A helical surface crowded with charged and polar side chains poses a chemical problem for a binder. Those groups are already well solvated, so covering them has a cost, while the nonpolar residues scattered among them offer only limited area to bury. The site here is such a surface, on a hemerythrin family protein from Desulfuromonadia, and the binder is a 116-residue nanobody. All structures and changes in binding below are computed predictions, with nothing measured.

Target sequence: MALISWSDSLSVKVKQFDDQHKKLVDMVNQLFDAMKAGKGNQVMGDILKSLIQYTQTHFAAEERIMKQYGYPDFEAHKKEHNALVMQVLDLQKQFQEGKAVLTQNVMTFLRDWLSKHIQGDDKKYGVYLNGKGVS

Starting nanobody: QVQLQESGGGLVQAGGSLRLSCVASGRTASLDIVVWFRQAPGKERKFVAAITEERTLYAESVKGRFTISRDNAKNTVHLQMNSLKPEDTAVYYCHSVDSDDAEEYWGKGTQVTVSS

A model of the two together, with the target as the first chain:
Amino acid sequence: MALISWSDSLSVKVKQFDDQHKKLVDMVNQLFDAMKAGKGNQVMGDILKSLIQYTQTHFAAEERIMKQYGYPDFEAHKKEHNALVMQVLDLQKQFQEGKAVLTQNVMTFLRDWLSKHIQGDDKKYGVYLNGKGVS
Amino acid sequence: QVQLQESGGGLVQAGGSLRLSCVASGRTASLDIVVWFRQAPGKERKFVAAITEERTLYAESVKGRFTISRDNAKNTVHLQMNSLKPEDTAVYYCHSVDSDDAEEYWGKGTQVTVSS
Repeated sequence: MALISWSDSLSVKVKQFDDQHKKLVDMVNQLFDAMKAGKGNQVMGDILKSLIQYTQTHFAAEERIMKQYGYPDFEAHKKEHNALVMQVLDLQKQFQEGKAVLTQNVMTFLRDWLSKHIQGDDKKYGVYLNGKGVS
Repeated sequence: QVQLQESGGGLVQAGGSLRLSCVASGRTASLDIVVWFRQAPGKERKFVAAITEERTLYAESVKGRFTISRDNAKNTVHLQMNSLKPEDTAVYYCHSVDSDDAEEYWGKGTQVTVSS
């Protein structure tokens, strides 16, 4: 059973970013599967590195289109992106230090981290972009 | 089109200090989140410190000894390394993602060697 199942409730109504959000969902689910399979910190750390790298390039892609179309809340959204990246970098640091032993709490954090951002902040830019003819 | 360049590494005695710099260059370079990693011989690359406009984050092994800072006017991030120990010996890399092209960039690294 996947930790996050994609549904229309996660769509921001912009195909490019729905596709990228699905990839993030897949990466969080891969980390969850590794946890359930009892994989070691090295394996989970590698998956987390890939997730963080993709998150940063994904957020940069969102920021680029927000600037291109003059999204009014761009600066606040960018600050939220930076805060979210620092949160997962802190998690990576903890894995590197051997401190991230409560993996169920970590997966709950990552599920909420991703889904709340998409359903809250990202849906707002989706509405704006749809008004500019972007879907 | 963006390049990150580290500088300031070298050989230093234990207890000494070094100041590393990460300079972004290129037509559209901007530093948003900058992360320092280090890699000791035969080891995987490990997180050292990160900085955004609003906060910093440090690995526990360097907390209180290293300070990360940014100079936005020069597109530069610094890592001040005090009270250096032999276990700090590594190649230090800076990393960032450029919002204008949505690509990640790594510097080529700068060697820090701390003798006992």

Numbering runs sequentially along each chain, without an antibody numbering scheme. Mutations are always in the nanobody, and target residues are identified as such. Each mutant is built on and compared with the template, meaning the best design so far.

## Leucine to glutamine in CDR2

What does L57Q do to the starting design? The mutant is predicted to bind far worse. In the template, L57 lies against target L89, D90 and K93, whereas with glutamine the model cannot place the nanobody reliably. Glutamine is similar in size but ends in a polar amide, which probably makes a poor partner for the target's leucine and the hydrocarbon stem of its lysine. The starting design remains the template.

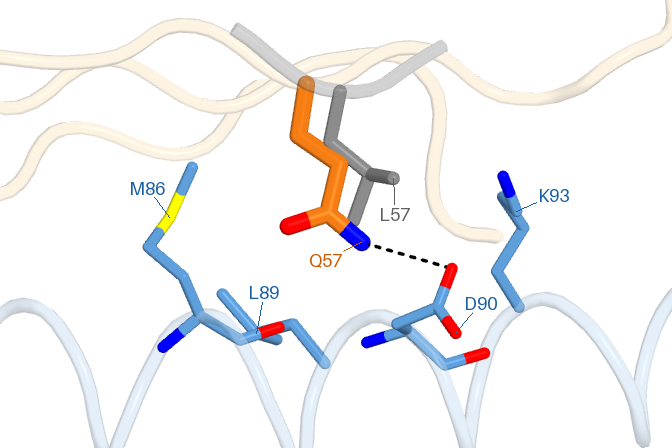
L57Q is shown with target M86, L89, D90 and K93, with the old side chain gray, the new one orange and target residues blue. Dashes in these pictures mark polar contacts in a single prediction; the text follows the consensus of the predictions, so the two can differ.

## Tyrosines in CDR2 and CDR3

How does E54Y + D101Y fare? The pair is predicted to be tolerated, with no clear gain. E54 forms a salt bridge with target K79, and Y54 rests against the same lysine instead. Position 101 only grazes target R64 with either side chain, and framework R45 gains a backbone hydrogen bond to target Q96. A ring lying along the lysine may compensate for the lost charge pair. Neither mutation is kept.

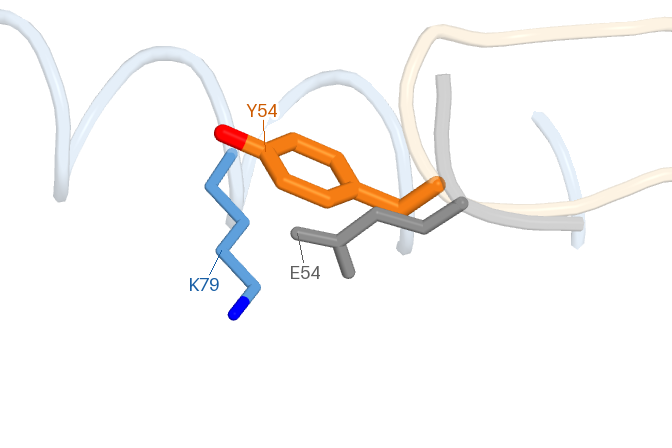
E54Y is shown beside target K79.

## One side chain smaller, one larger

What follows from T52S + A102I? Predicted binding is essentially unchanged. In CDR2, serine keeps threonine's contact with target M86. In CDR3, A102 sits against target A60 and A61, and isoleucine extends that contact to target T57 and R64.

Elsewhere, I33 and L57 reach target M86 and R55 forms a salt bridge with target D90, but L57 leaves target K93 and S99 loses its hydrogen bond to target K78. These gains and losses may cancel, and the template stays as it is.

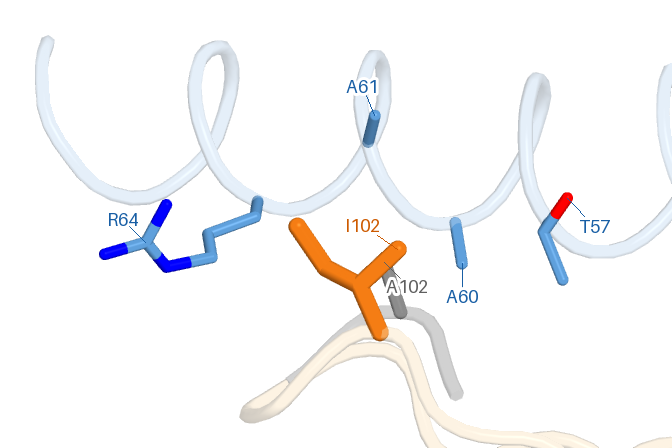
A102I is shown with target T57, A60, A61 and R64.

## An aspartate added and another removed

How does the model judge A50D + D100M? It rates the mutant far less likely to bind and finds no dependable arrangement for the complex. In the template, A50 of CDR2 touches target M86, while D100 of CDR3 makes a salt bridge with target K67 and a backbone hydrogen bond to target R64. Pressing a carboxylate against methionine could be costly, as could giving up the charge pair. The effects cannot be separated, and both mutations are dropped.

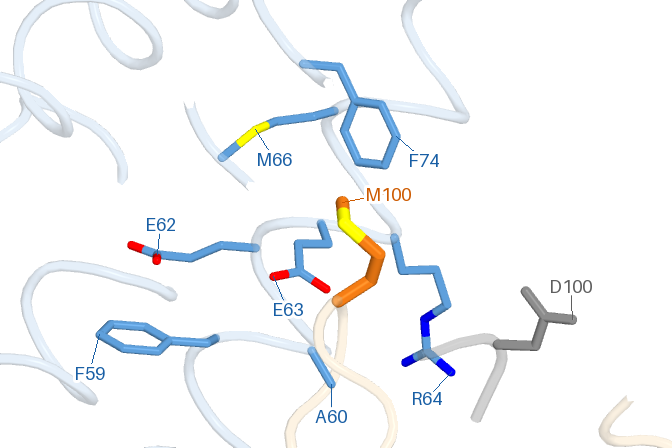
D100M is laid onto the earlier design's pose, with target F59, A60, E62, E63, R64, M66 and F74 drawn.

## Aspartate to leucine in CDR3

What is the effect of D98L? It is predicted to be advantageous, and this mutant becomes the template. Both side chains merely brush target A60. R45 gains the backbone hydrogen bond to target Q96, yet S99 loses its hydrogen bonds to target E63 and K78, and D100 loses its salt bridge with target K67. The contacts do not explain the gain, though removing a charge from the loop might alter its preferred shape.

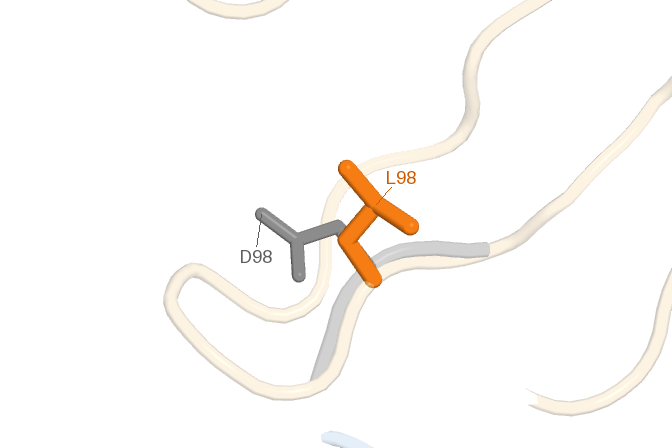
D98L is shown with no target residue close enough to be drawn.

## Glycine in CDR2

What happens with L57G? Predicted binding is greatly reduced. Leucine's contacts with target L89, D90 and K93 disappear, and glycine only skims target M86. E54 trades its salt bridge with target K79 for a hydrogen bond to target N82, while D32 and R45 lose their hydrogen bonds to target N82 and Q96, respectively. Taken with L57Q, this suggests that the position needs a nonpolar side chain to fill the space. L57 is retained.

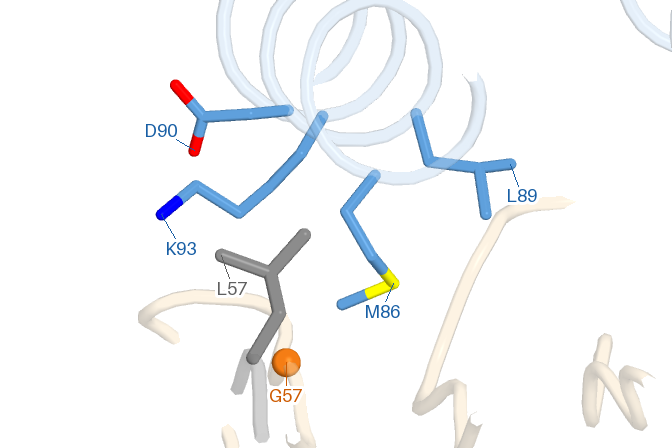
L57G is shown with target M86, L89, D90 and K93.

## Two conservative changes in CDR3

Where does S99T + E103Q rank? It scores above the template, and both mutations are carried forward. S99 has only fleeting contact with target A60, E63 and R64, whereas T99 hydrogen-bonds to target E63 and nestles against it and R64. The added methyl group may help seat the side chain. Position 103 has no persistent target contact before or after, but losing its charge could still matter, so threonine cannot take sole credit.

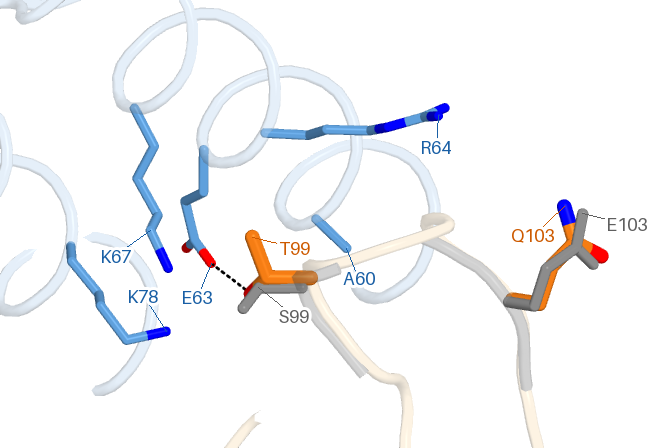
S99T + E103Q is shown with target A60, E63, R64, K67 and K78.

## Tyrosines in CDR1 and CDR2

What does the model make of I33Y + A59Y? The pair is predicted to be severely damaging. I33 lies against target N82 and V85, while Y33 keeps V85, leaves N82 and hydrogen-bonds to target Q56. A59 scarcely meets target K93 and E97, while Y59 presses against target Q96 and E97.

D32 and R45 again lose their hydrogen bonds to target N82 and Q96, and the binder's E60 comes close to the like charge of target E97. One or both rings may push the surrounding interface out of register. The template is unchanged.

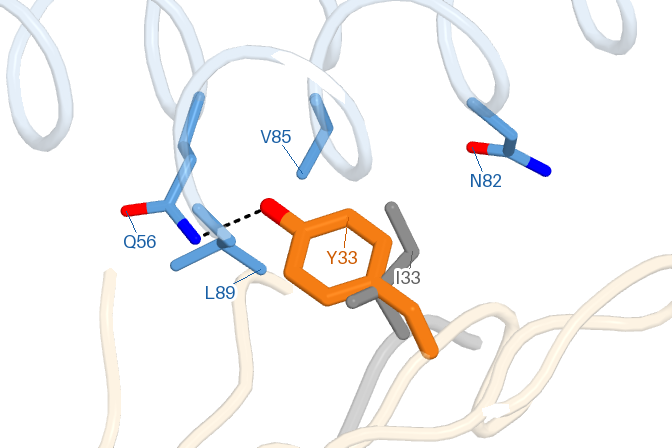
I33Y is shown with target Q56, N82, V85 and L89.

## Replacing two threonines

What comes of T52S + T99I? This mutant is predicted to bind better and takes over as the template. I99 gives up threonine's hydrogen bond to target E63, but stays against E63 and R64 and also reaches target K67 and F74. The phenylalanine ring and the stems of those charged residues plausibly make a good seat for a nonpolar side chain.

S52 still touches target M86, now joined by I33 and L57, while framework K46 leaves target Q96. Since T52S also appeared in a pair with no predicted gain, I99 is the likelier contributor, although it is not tested alone.

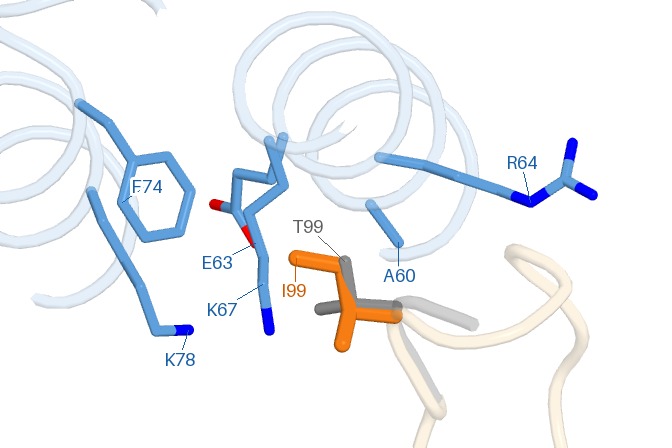
T99I is shown with target A60, E63, R64, K67, F74 and K78.

## Tryptophan in CDR1

How does D32W compare? By the model, it is less likely to bind. D32 sits near the like charge of target E63, but has a salt bridge with target K78 and a hydrogen bond to target N82. Tryptophan loses the salt bridge, hydrogen-bonds to target E63 and N82, and spreads across target Q56, F59 and V85.

The binder's E53 and E60 gain salt bridges with target K78 and K99, respectively, and L57 regains target K93. However, I33, R55 and L57 all leave target M86, which suggests that the large ring is accommodated at the expense of packing elsewhere. D32 stays.

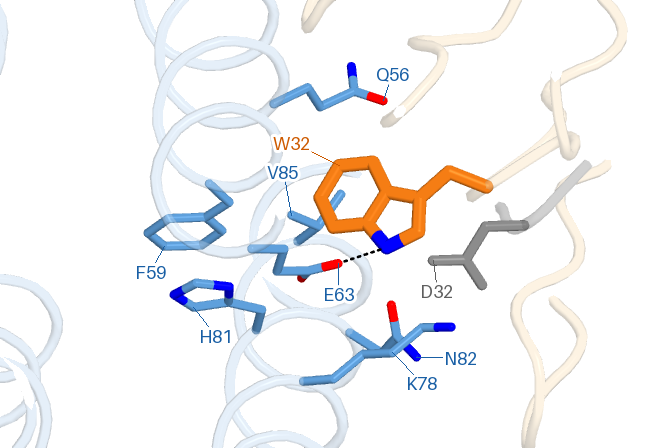
D32W is shown with target Q56, F59, E63, K78, H81, N82 and V85.

## Glutamate in CDR2

What does T56E change? It scores about level with the template. Either side chain has only marginal contact with target M86, and K46 returns to target Q96. Position 56 probably stays exposed enough for a charge to remain solvated. The mutation is not adopted.

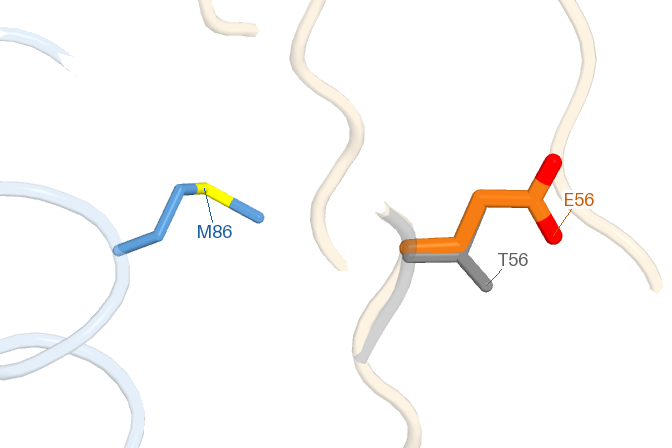
T56E is shown beside target M86.

## Hydroxyl side chains at 52 and 99

What is the result of S52T + I99S? Predicted binding is reduced. Isoleucine's snug contact with target E63, R64, K67 and F74 gives way to a serine that hardly reaches the helix. T52 touches target N82 as well as M86, but I33 and L57 lose that methionine, while K46 and L57 regain target Q96 and K93, respectively. The result fits a preference for nonpolar bulk at 99, though position 52 may contribute. The template keeps S52 and I99.

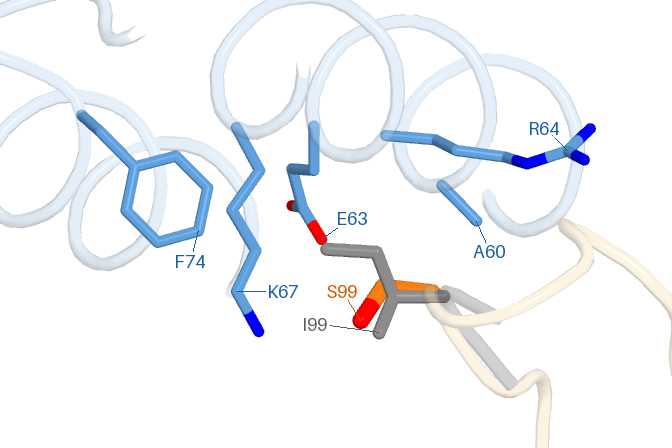
I99S is shown with target A60, E63, R64, K67 and F74.

## Tryptophan in CDR2, aspartate in CDR3

How does S52W + V97D turn out? The mutant scores far below the template, and the model settles on no trustworthy binding position. In the template, S52 is against target M86 and V97 is against target Q56 and T57. Tryptophan may be too large for a space that accepts serine or threonine, and aspartate may bury a charge without a partner. Either could be responsible, and neither is kept.

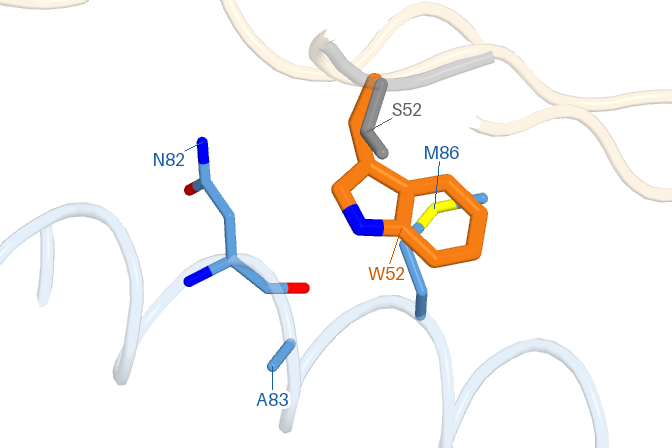
S52W is laid onto the earlier design's pose, with target N82, A83 and M86 drawn.

## Exchanging neighbors in CDR2

What does L57Y + Y58L do? It is predicted to bind worse, so the template stands. Y57 keeps leucine's contacts with target M86 and D90 but loses target L89. Position 58 only grazes target K93 either way, and R45 loses its backbone hydrogen bond to target Q96. A flat ring may fit less well at 57 than branched leucine, although the second mutation prevents a firm assignment.

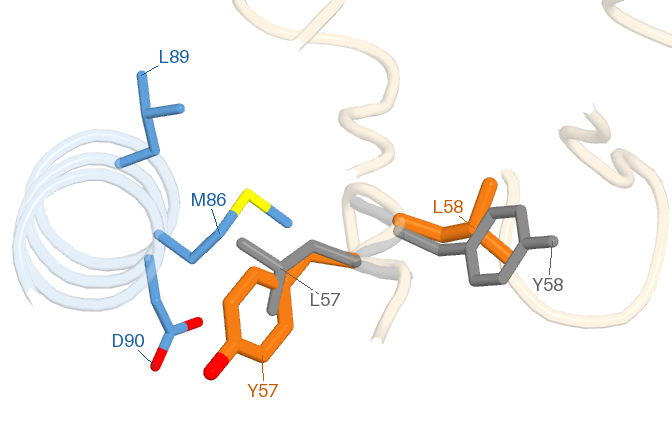
L57Y + Y58L is shown with target M86, L89 and D90.

## Arginine in CDR2

What is the effect of Y58R? The mutation is predicted to be tolerated without benefit, and it is not carried forward. Arginine, like tyrosine, makes only glancing contact with target K93. K46 regains target Q96, R45 loses its hydrogen bond there, and the binder's E60 approaches the like charge of target E97. Position 58 appears peripheral, which points toward position 57 as the source of the previous mutant's predicted loss.

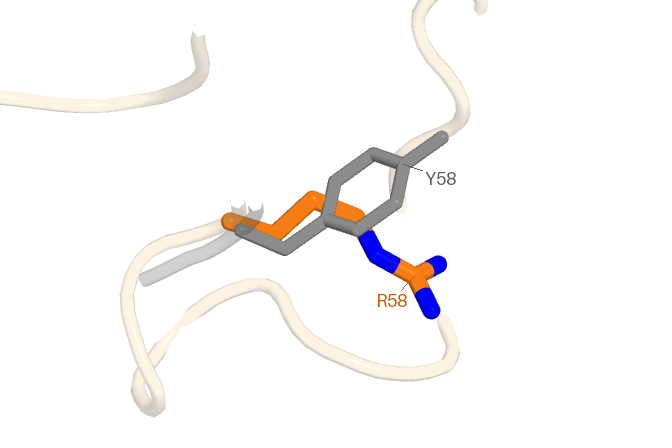
Y58R is shown with no target residue close enough to be drawn.

## What the predictions favor

The best design carries T52S + D98L + S99I + E103Q. It is predicted to bind far better than the starting nanobody, and its interface is modelled with confidence.

Final nanobody: QVQLQESGGGLVQAGGSLRLSCVASGRTASLDIVVWFRQAPGKERKFVAAISEERTLYAESVKGRFTISRDNAKNTVHLQMNSLKPEDTAVYYCHSVLIDDAQEYWGKGTQVTVSS

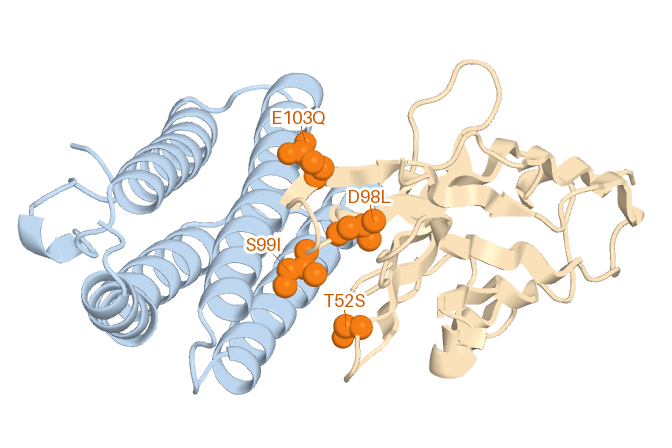
The whole final complex is shown with the target pale blue, the binder pale orange and the side chains that differ from the start as orange spheres.

The predictions favor close, mostly nonpolar contact around target V85, M86 and L89, supplied by the binder's I33, V35, A50, S52, R55 and L57. Leucine at 57 has the clearest support, and small side chains appear to suit 50 and 52. In CDR3, they favor a branched nonpolar residue at 99, reaching target F74 among E63, R64 and K67, with V97 against target Q56 and T57. Leucine is preferred to aspartate at 98, for reasons the contacts leave open.

Polar anchors surround this packing. D32 pairs with target K78 and N82, E54 pairs with target K79, and backbone hydrogen bonds reach target R64, Q96 and E97. Positions 54, 56, 58, 101 and 102 accept the particular changes described as tolerated or neutral above.

The changes to avoid are glutamine or glycine at 57 and tryptophan at 32. On the less certain evidence of paired mutations, the predictions also disfavor large rings at 33, 52, 57 and 59, and aspartate at the closely packed positions 50 and 97.